Interviewer: The target is ribonuclease P/MRP protein subunit POP5 from Pneumocystis, with this sequence: MVRFKSRYIVFQIFQENQLISTLFNTNWTEHKPFIPIKLSDKLTTLTSHNLLNLIKEHVYLNFGDWGQGLIAASLNIKYYSPATHTGIIRVSRQHYRLVWAVLTFIKTIQDQPILIRVLRINGTIKKAKMFLIQRNQDLLIKEKFRKNI

The starting minibinder is: QSFSSFSEFVSLLLELAKESSGDEAAFLKALENGFNVFLERAEAAGNKEEVEKIKKEYQKGLQRFKKFREERERKRREKRQQ

Co-folded model of the target and the binder:
């Protein structure tokens, strides 16, 4: 049991219309609240399957066969919400930073300019799911409050 | 825990290169890609100090890779000579 350990990368994909506040913030290391912008969603056909394939493509593009070999047995998307473009990637503890770097390199999805932001790295799927559920609930509460005023 | 700077990215690449028996082209490609991503973001933000740090770290990364190659080649020669 204990010989294999995973990391769970919680992420969100921001489209170019949502990137204005991120691009104005010059320090990617700071924890800043993003500001949701009500703009059209242009990633309506994105699924966990084609996102996983895209990530694998970028592992190959940036790290070759060597990189693909390191993550092939462990890399999987455990959760993806098309409604919020949030999700959870499982990957081995030894190589999760390679996948994190690849997420940083992805600039377009389906010809749309995007940014994939890593929100949290958790050691268990339970913690990753709880984090994302709470975050999505907070976003929905803020959205309802904004609309009702 | 953060993967937040180009310097940390370079350190990651060197660690990964040491674990591999040598896809040197993949290392150089990944280093260049990371350089371009971090540089573009720093330039878009107007952060001239960060731009210069990234350029210096890129040159350091190239030098550390060269040193790694030379050490590996020396070890290969020693192994052939027994």
């Amino acid at each position: 049991m204990v010989r294999f350990k995973s990391r769970y990368i919680v992420f969100q994909i921001f489209q170019e219309n949502q990137l204005i506040s991120t691009l104005f913030n010059t320090n990617w290391t700071e924890h800043k609240p993003f500001i949701p912008i009500k703009l059209s969603d242009k990633l309506t056909t994105l699924t966990s399957h084609n996102l996983l394939n895209l990530i694998k493509e970028h592992v190959y593009l940036n790290f070759g066969d060597w990189g693909q070999g390191l993550i092939a047995a462990s890399l999987n998307i455990k959760y993806y919400s098309p409604a919020t473009h949030t999700g959870i990637i499982r990957v081995s503890r030894q190589h999760y930073r390679l996948v994190w770097a690849v997420l940083t390199f992805i600039k377009t999805i389906q010809d749309q300019p995007i940014l994939i932001r890593v929100l949290r790295i958790n050691g268990t799927i339970k913690k990753a799911k709880m984090f994302l559920i709470q975050r999505n609930q907070d976003l929905l509460i803020k959205e309802k409050f904004r609309k009702n005023i | 825990q953060s993967f937040s700077s180009f310097s940390e990215f370079v350190s990651l690449l060197l660690e990964l290169a040491k674990e591999s028996s040598g896809d040197e082209a993949a290392f150089l490609k990944a280093l260049e890609n990371g350089f371009n991503v971090f540089l573009e973001r720093a330039e878009a933000a107007g952060n001239k100090e960060e731009v210069e740090k990234i350029k210096k770290e890129y040159q350091k990364g190239l030098q550390r890779f060269k040193k790694f190659r030379e050490e590996r080649e020396r070890k290969r020669r020693e192994k052939r000579q027994q």

Designer: All structures and effects on binding here are a prediction model's presumably reasonable guesses, not measurements.

Interviewer: The first step is D23Q, at a binder loop residue that only grazes target W66. What happens?

Designer: It comes out ahead in the prediction and is carried forward. Q23 packs against W66, probably because glutamine is longer than aspartate and, being uncharged, lies more comfortably on an aromatic ring. Binder F27 also gains contact with W66, and binder N33 with target F105. Binder F3 loses target A101, and binder R41 loses its hydrogen bond to the target's T104 backbone.

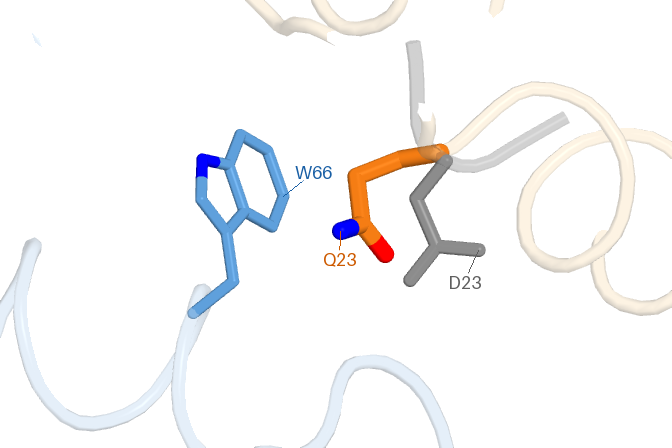
D23Q beside target W66, with the old binder laid onto the new pose, the old side chain gray, the new one orange and target residues blue. Each close-up shows one of several predicted models, with close polar atoms joined by dashes; the text counts only contacts that most of the models share.

Interviewer: In the binder's first helix, E15 forms a salt bridge with target R97. What does E15Q do?

Designer: The prediction hardly moves, so E15 stays. Glutamine hydrogen-bonds to R97 and packs against it, which suggests that the negative charge is dispensable.

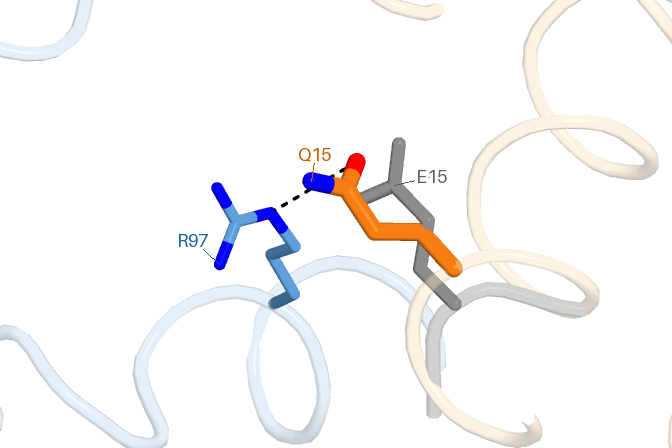
E15Q with target R97.

Interviewer: Next is L13D/E19Q/E50L. In the first helix, L13 brushes target F63 and A101, and E19 brushes target Q94. E50, in the third helix, has no consistent contact.

Designer: That is a predicted loss against the best design so far, and the variant has no reliable placement on the target. A charged aspartate beside hydrophobic residues is a plausible cause, but the substitutions can't be judged separately.

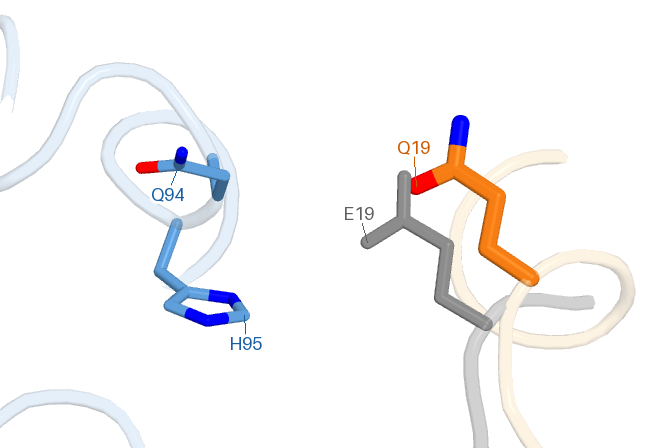
E19Q with target Q94 and H95.

Interviewer: What about L13Y/R41Y? Besides L13's light contacts, this involves R41 in the second helix, which hydrogen-bonds to the target's I114 backbone and packs against its L115.

Designer: The modelled interaction gets much weaker, and the binder's position becomes uncertain. Tyrosine may crowd position 13, or fail to replace arginine's flexible reach to the backbone at 41, or both.

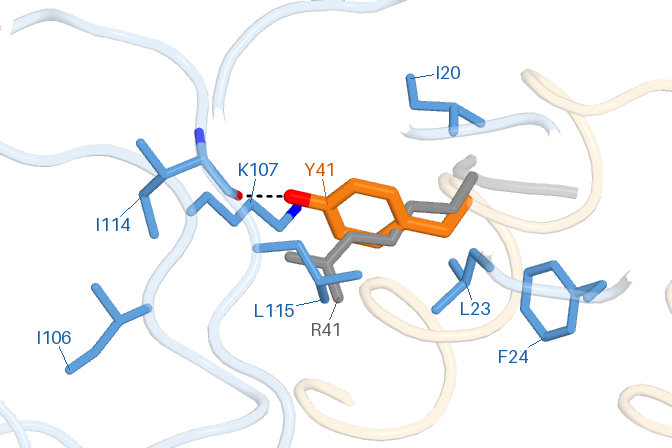
R41Y among target I20, L23, F24, I106, K107, I114 and L115.

Interviewer: Now F9Y/R41I/E50Y. F9, in the first helix, rests on target A101, T104 and F105. R41 again meets target I114 and L115, while E50 has no regular partner.

Designer: This falls far behind in the prediction, with no dependable binding arrangement. Isoleucine's side chain cannot donate a hydrogen bond, and tyrosine at 9 brings a hydroxyl toward a largely hydrophobic patch. Either could contribute.

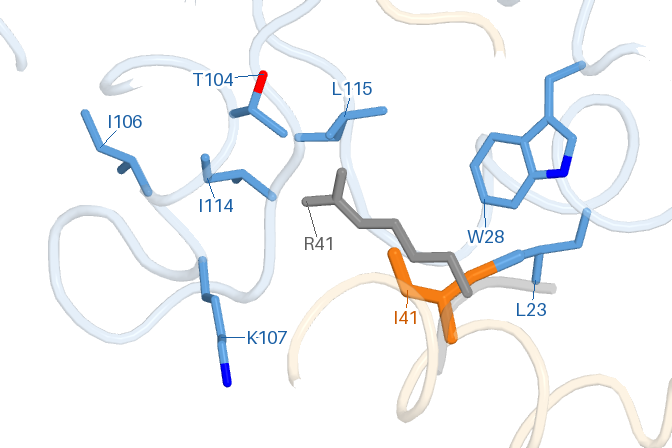
R41I among target L23, W28, T104, I106, K107, I114 and L115.

Interviewer: How does E15D fare, with a shorter acid in place of the one paired with target R97?

Designer: It comes out about level in the prediction and isn't adopted. Aspartate scarcely reaches R97, so the salt bridge seems to add little. An exposed charge pair competes with water, which may be why.

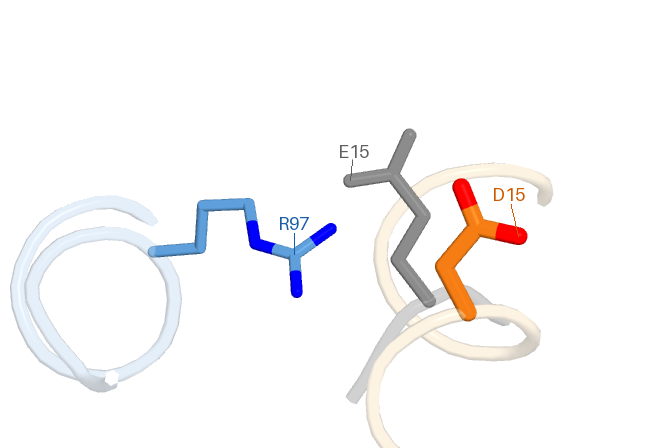
E15D with target R97.

Interviewer: F38, in the binder's second helix, packs against target T104. What comes of F38Q?

Designer: A predicted loss, and the model can't place the binder with confidence. This substitution stands alone, so position 38 is responsible. The ring probably supplies hydrophobic packing, against the target or within the binder, that a polar amide cannot.

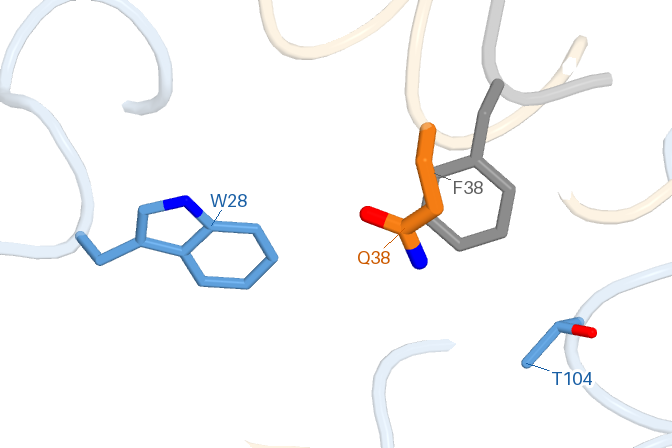
F38Q with target W28 and T104.

Interviewer: Then there is Q1H/S20N/A30G. Terminal Q1 skims target L119, R120 and I121. The loop residue S20 lies against target W66, and A30, in the second helix, against target F63 and F105.

Designer: The modelled interaction weakens, leaving no trustworthy contacts to inspect. Glycine removes the methyl group facing those rings and tends to loosen helices, while asparagine may fit poorly beside W66. Neither explanation is tested separately.

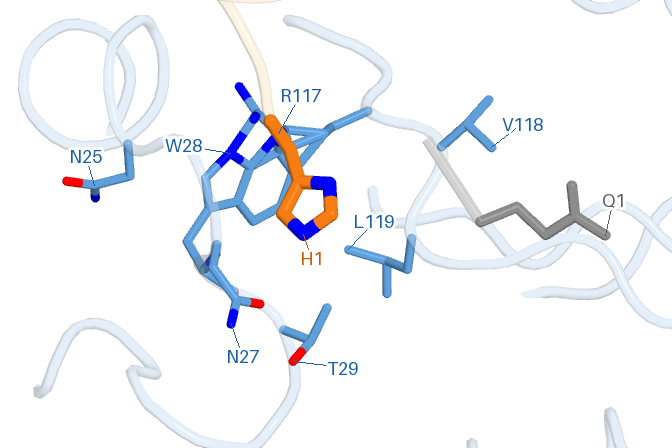
Q1H near target N25, N27, W28, T29, R117, V118 and L119, with the variant laid onto the earlier design's pose.

Interviewer: And E15W/A30F/N33W? E15 pairs with target R97, A30 touches target F63 and F105, and N33, also in the second helix, packs on F105.

Designer: The predicted loss is large, and no convincing arrangement emerges. Aromatic side chains can suit an aromatic surface, but they need room. My inference is that these overfill a place where the helix already lies close to the target.

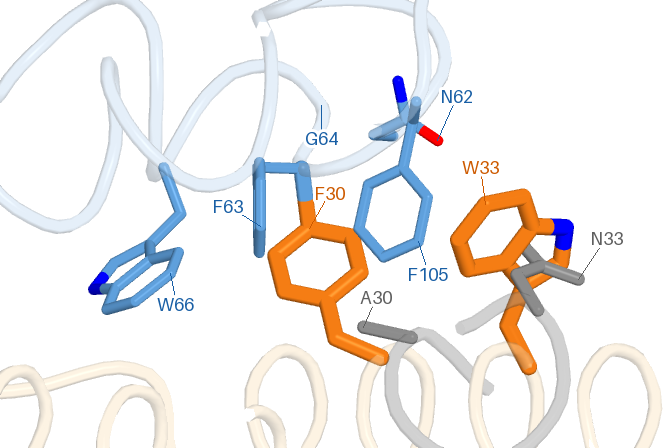
A30F/N33W with target N62, F63, G64, W66 and F105.

Interviewer: Q23W/R41W replaces the glutamine on target W66 and the arginine at target I114 and L115. Where does it land?

Designer: Behind in the prediction, with its placement unresolved. Tryptophan may be too bulky at either site. Every variant so far that replaces R41 loses, which points to a role for the arginine, though each carries other substitutions too.

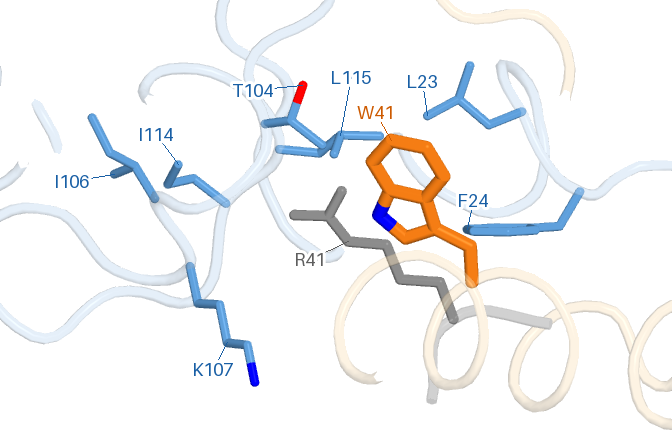
R41W among target L23, F24, T104, I106, K107, I114 and L115.

Interviewer: Take F9L/A42I. F9 covers target A101, T104 and F105, while A42, in the second helix, makes no lasting target contact.

Designer: The modelled interaction gets weaker, and the binding geometry is uncertain. Leucine might fit that patch poorly, or the branched isoleucine might disturb the binder's own helix. The contacts don't settle it.

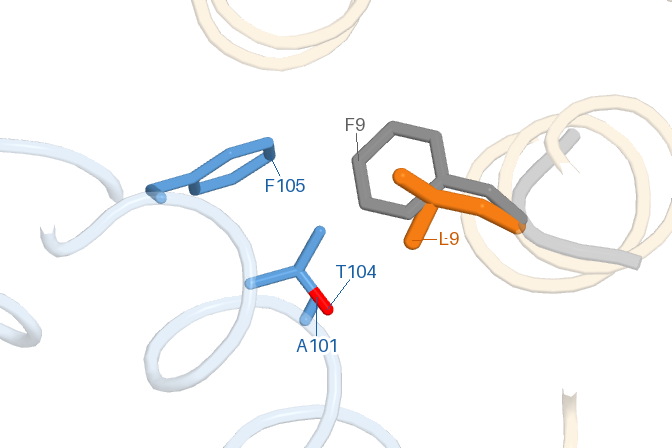
F9L with target A101, T104 and F105.

Interviewer: What about F9V/L12M? It changes that same phenylalanine along with L12, a turn further on, which packs against target R97 and W100.

Designer: This is a predicted gain, and it becomes the best design so far. V9 keeps only the F105 contact, while M12 lies against R97 and A101. Binder R41 regains its hydrogen bond to the target's T104 backbone, and binder N33 leaves F105. Flexible methionine may take up space that the smaller valine frees, so the credit goes to the pair. Position 9 evidently doesn't require a ring, and the earlier leucine variant may have suffered from its shape or its companion substitution.

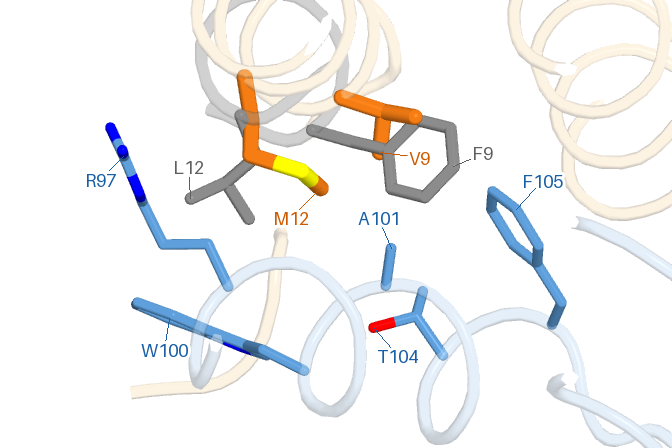
F9V/L12M with target R97, W100, A101, T104 and F105.

Interviewer: On that new background, what does S20I do to the loop serine resting on target W66?

Designer: It comes out behind in the prediction. Isoleucine still packs on W66, so the contacts don't explain the loss. Perhaps the loop prefers a small residue, which would also fit the earlier variant containing asparagine.

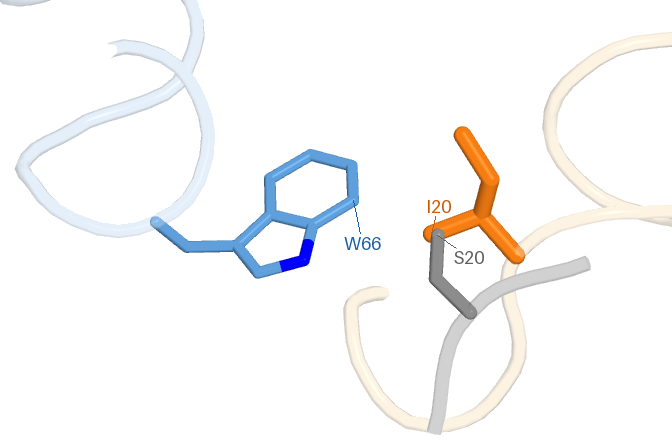
S20I with target W66.

Interviewer: E15A trims the salt-bridge partner of target R97 to a methyl group. What follows?

Designer: There is essentially no predicted change, and E15 is retained. Alanine makes only glancing contact with R97, and binder A45 loses its packing on target F24. With glutamine, aspartate and alanine all tolerated, position 15 appears to contribute little.

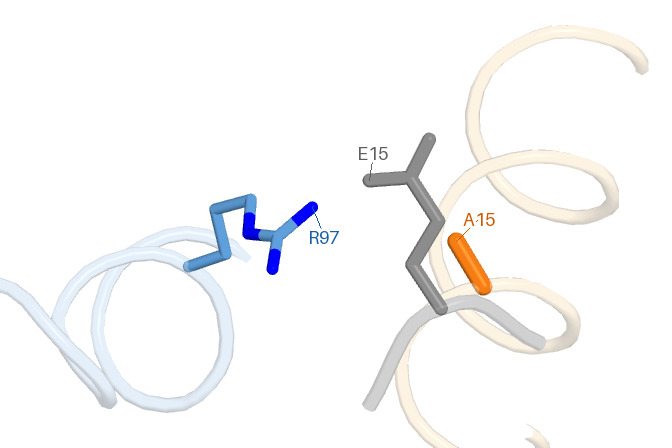
E15A with target R97.

Interviewer: Now S2K/A26S/K29N, all at lightly touching positions. S2, near the binder's start, brushes target W100, R117 and V118. In the second helix, A26 grazes target N62 and F63, and K29 grazes target L61.

Designer: The modelled interaction gets stronger, and all three are carried forward. N29 hydrogen-bonds to the target backbone at L61 and N62, S26 packs on F63, and binder F38 gains contact with target F105. K2 only skims W100 and V118. Asparagine's short amide suits exposed backbone groups and seems the likeliest contributor, though it isn't tested alone.

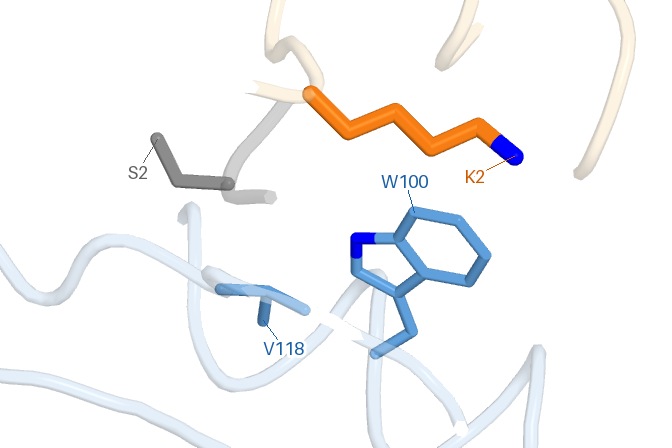
S2K with target W100 and V118, with the old binder laid onto the new pose.

Interviewer: How about L16I/A30N/V51I? L16, in the first helix, packs on target R97, and A30 on target F63. V51, in the third helix, has no persistent contact.

Designer: It comes out far behind in the prediction. The binder shifts, with I16 now against target F63 and W66, and N30 packing on N62 and F63 and hydrogen-bonding to the N62 backbone. I51 still has no steady partner. Meanwhile, binder F27 loses both F63 and W66, and binder N29 loses its bond to the L61 backbone. The new contacts seem to come at the cost of a better overall fit.

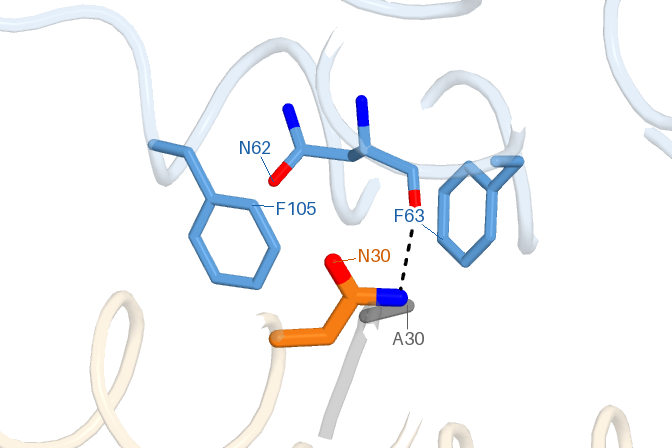
A30N with target N62, F63 and F105.

Interviewer: Which design is best overall?

Designer: The one combining S2K/F9V/L12M/D23Q/A26S/K29N. It shows a large predicted gain over the start, with a confidently modelled interface. Its sequence is: QKFSSFSEVVSMLLELAKESSGQEASFLNALENGFNVFLERAEAAGNKEEVEKIKKEYQKGLQRFKKFREERERKRREKRQQ

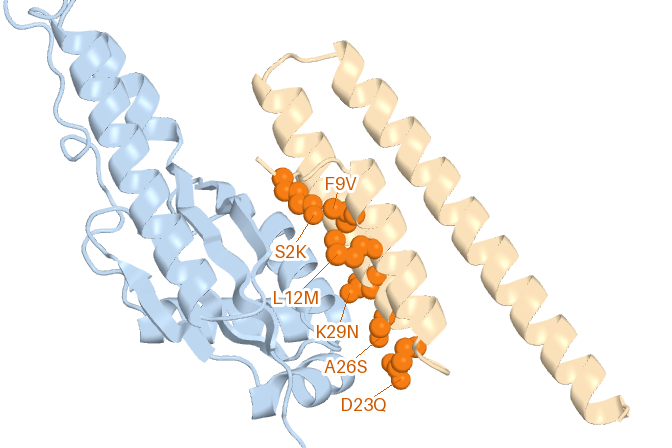
The whole final complex, with the target pale blue, the binder pale orange and the side chains that differ from the start as orange spheres.

Interviewer: So what does this target want from a binder?

Designer: The predictions favor close, mostly hydrophobic packing on its helical surface. Target F63 is covered by binder L13, S26, F27 and A30, and target W66 by binder S20, Q23 and F27. Target F105 takes binder V9, V37 and F38, while binder F3, M12 and L16 cover the stretch from target R97 to T104. Single substitutions give the clearest evidence, favoring glutamine over aspartate at 23, phenylalanine over glutamine at 38 and serine over isoleucine at 20. Valine at 9 and methionine at 12 are favored as a pair.

Around that patch, the predictions favor polar side chains that reach the target backbone: binder N29 to L61 and N62, and binder R41 to T104, I106 and I114. Binder N33 also hydrogen-bonds to target N62. Binder E19 and E40 form salt bridges with target R97 and K107, although neither is tested alone, and position 15 shows that such a bridge can be dispensable.

The things to avoid, on evidence from combined substitutions, are replacing R41, putting a charge or a ring at 13, swapping A30 for glycine or something larger, and crowding the interface with big aromatics. The predictions favor modest side chains that fit the existing surface without displacing their neighbors.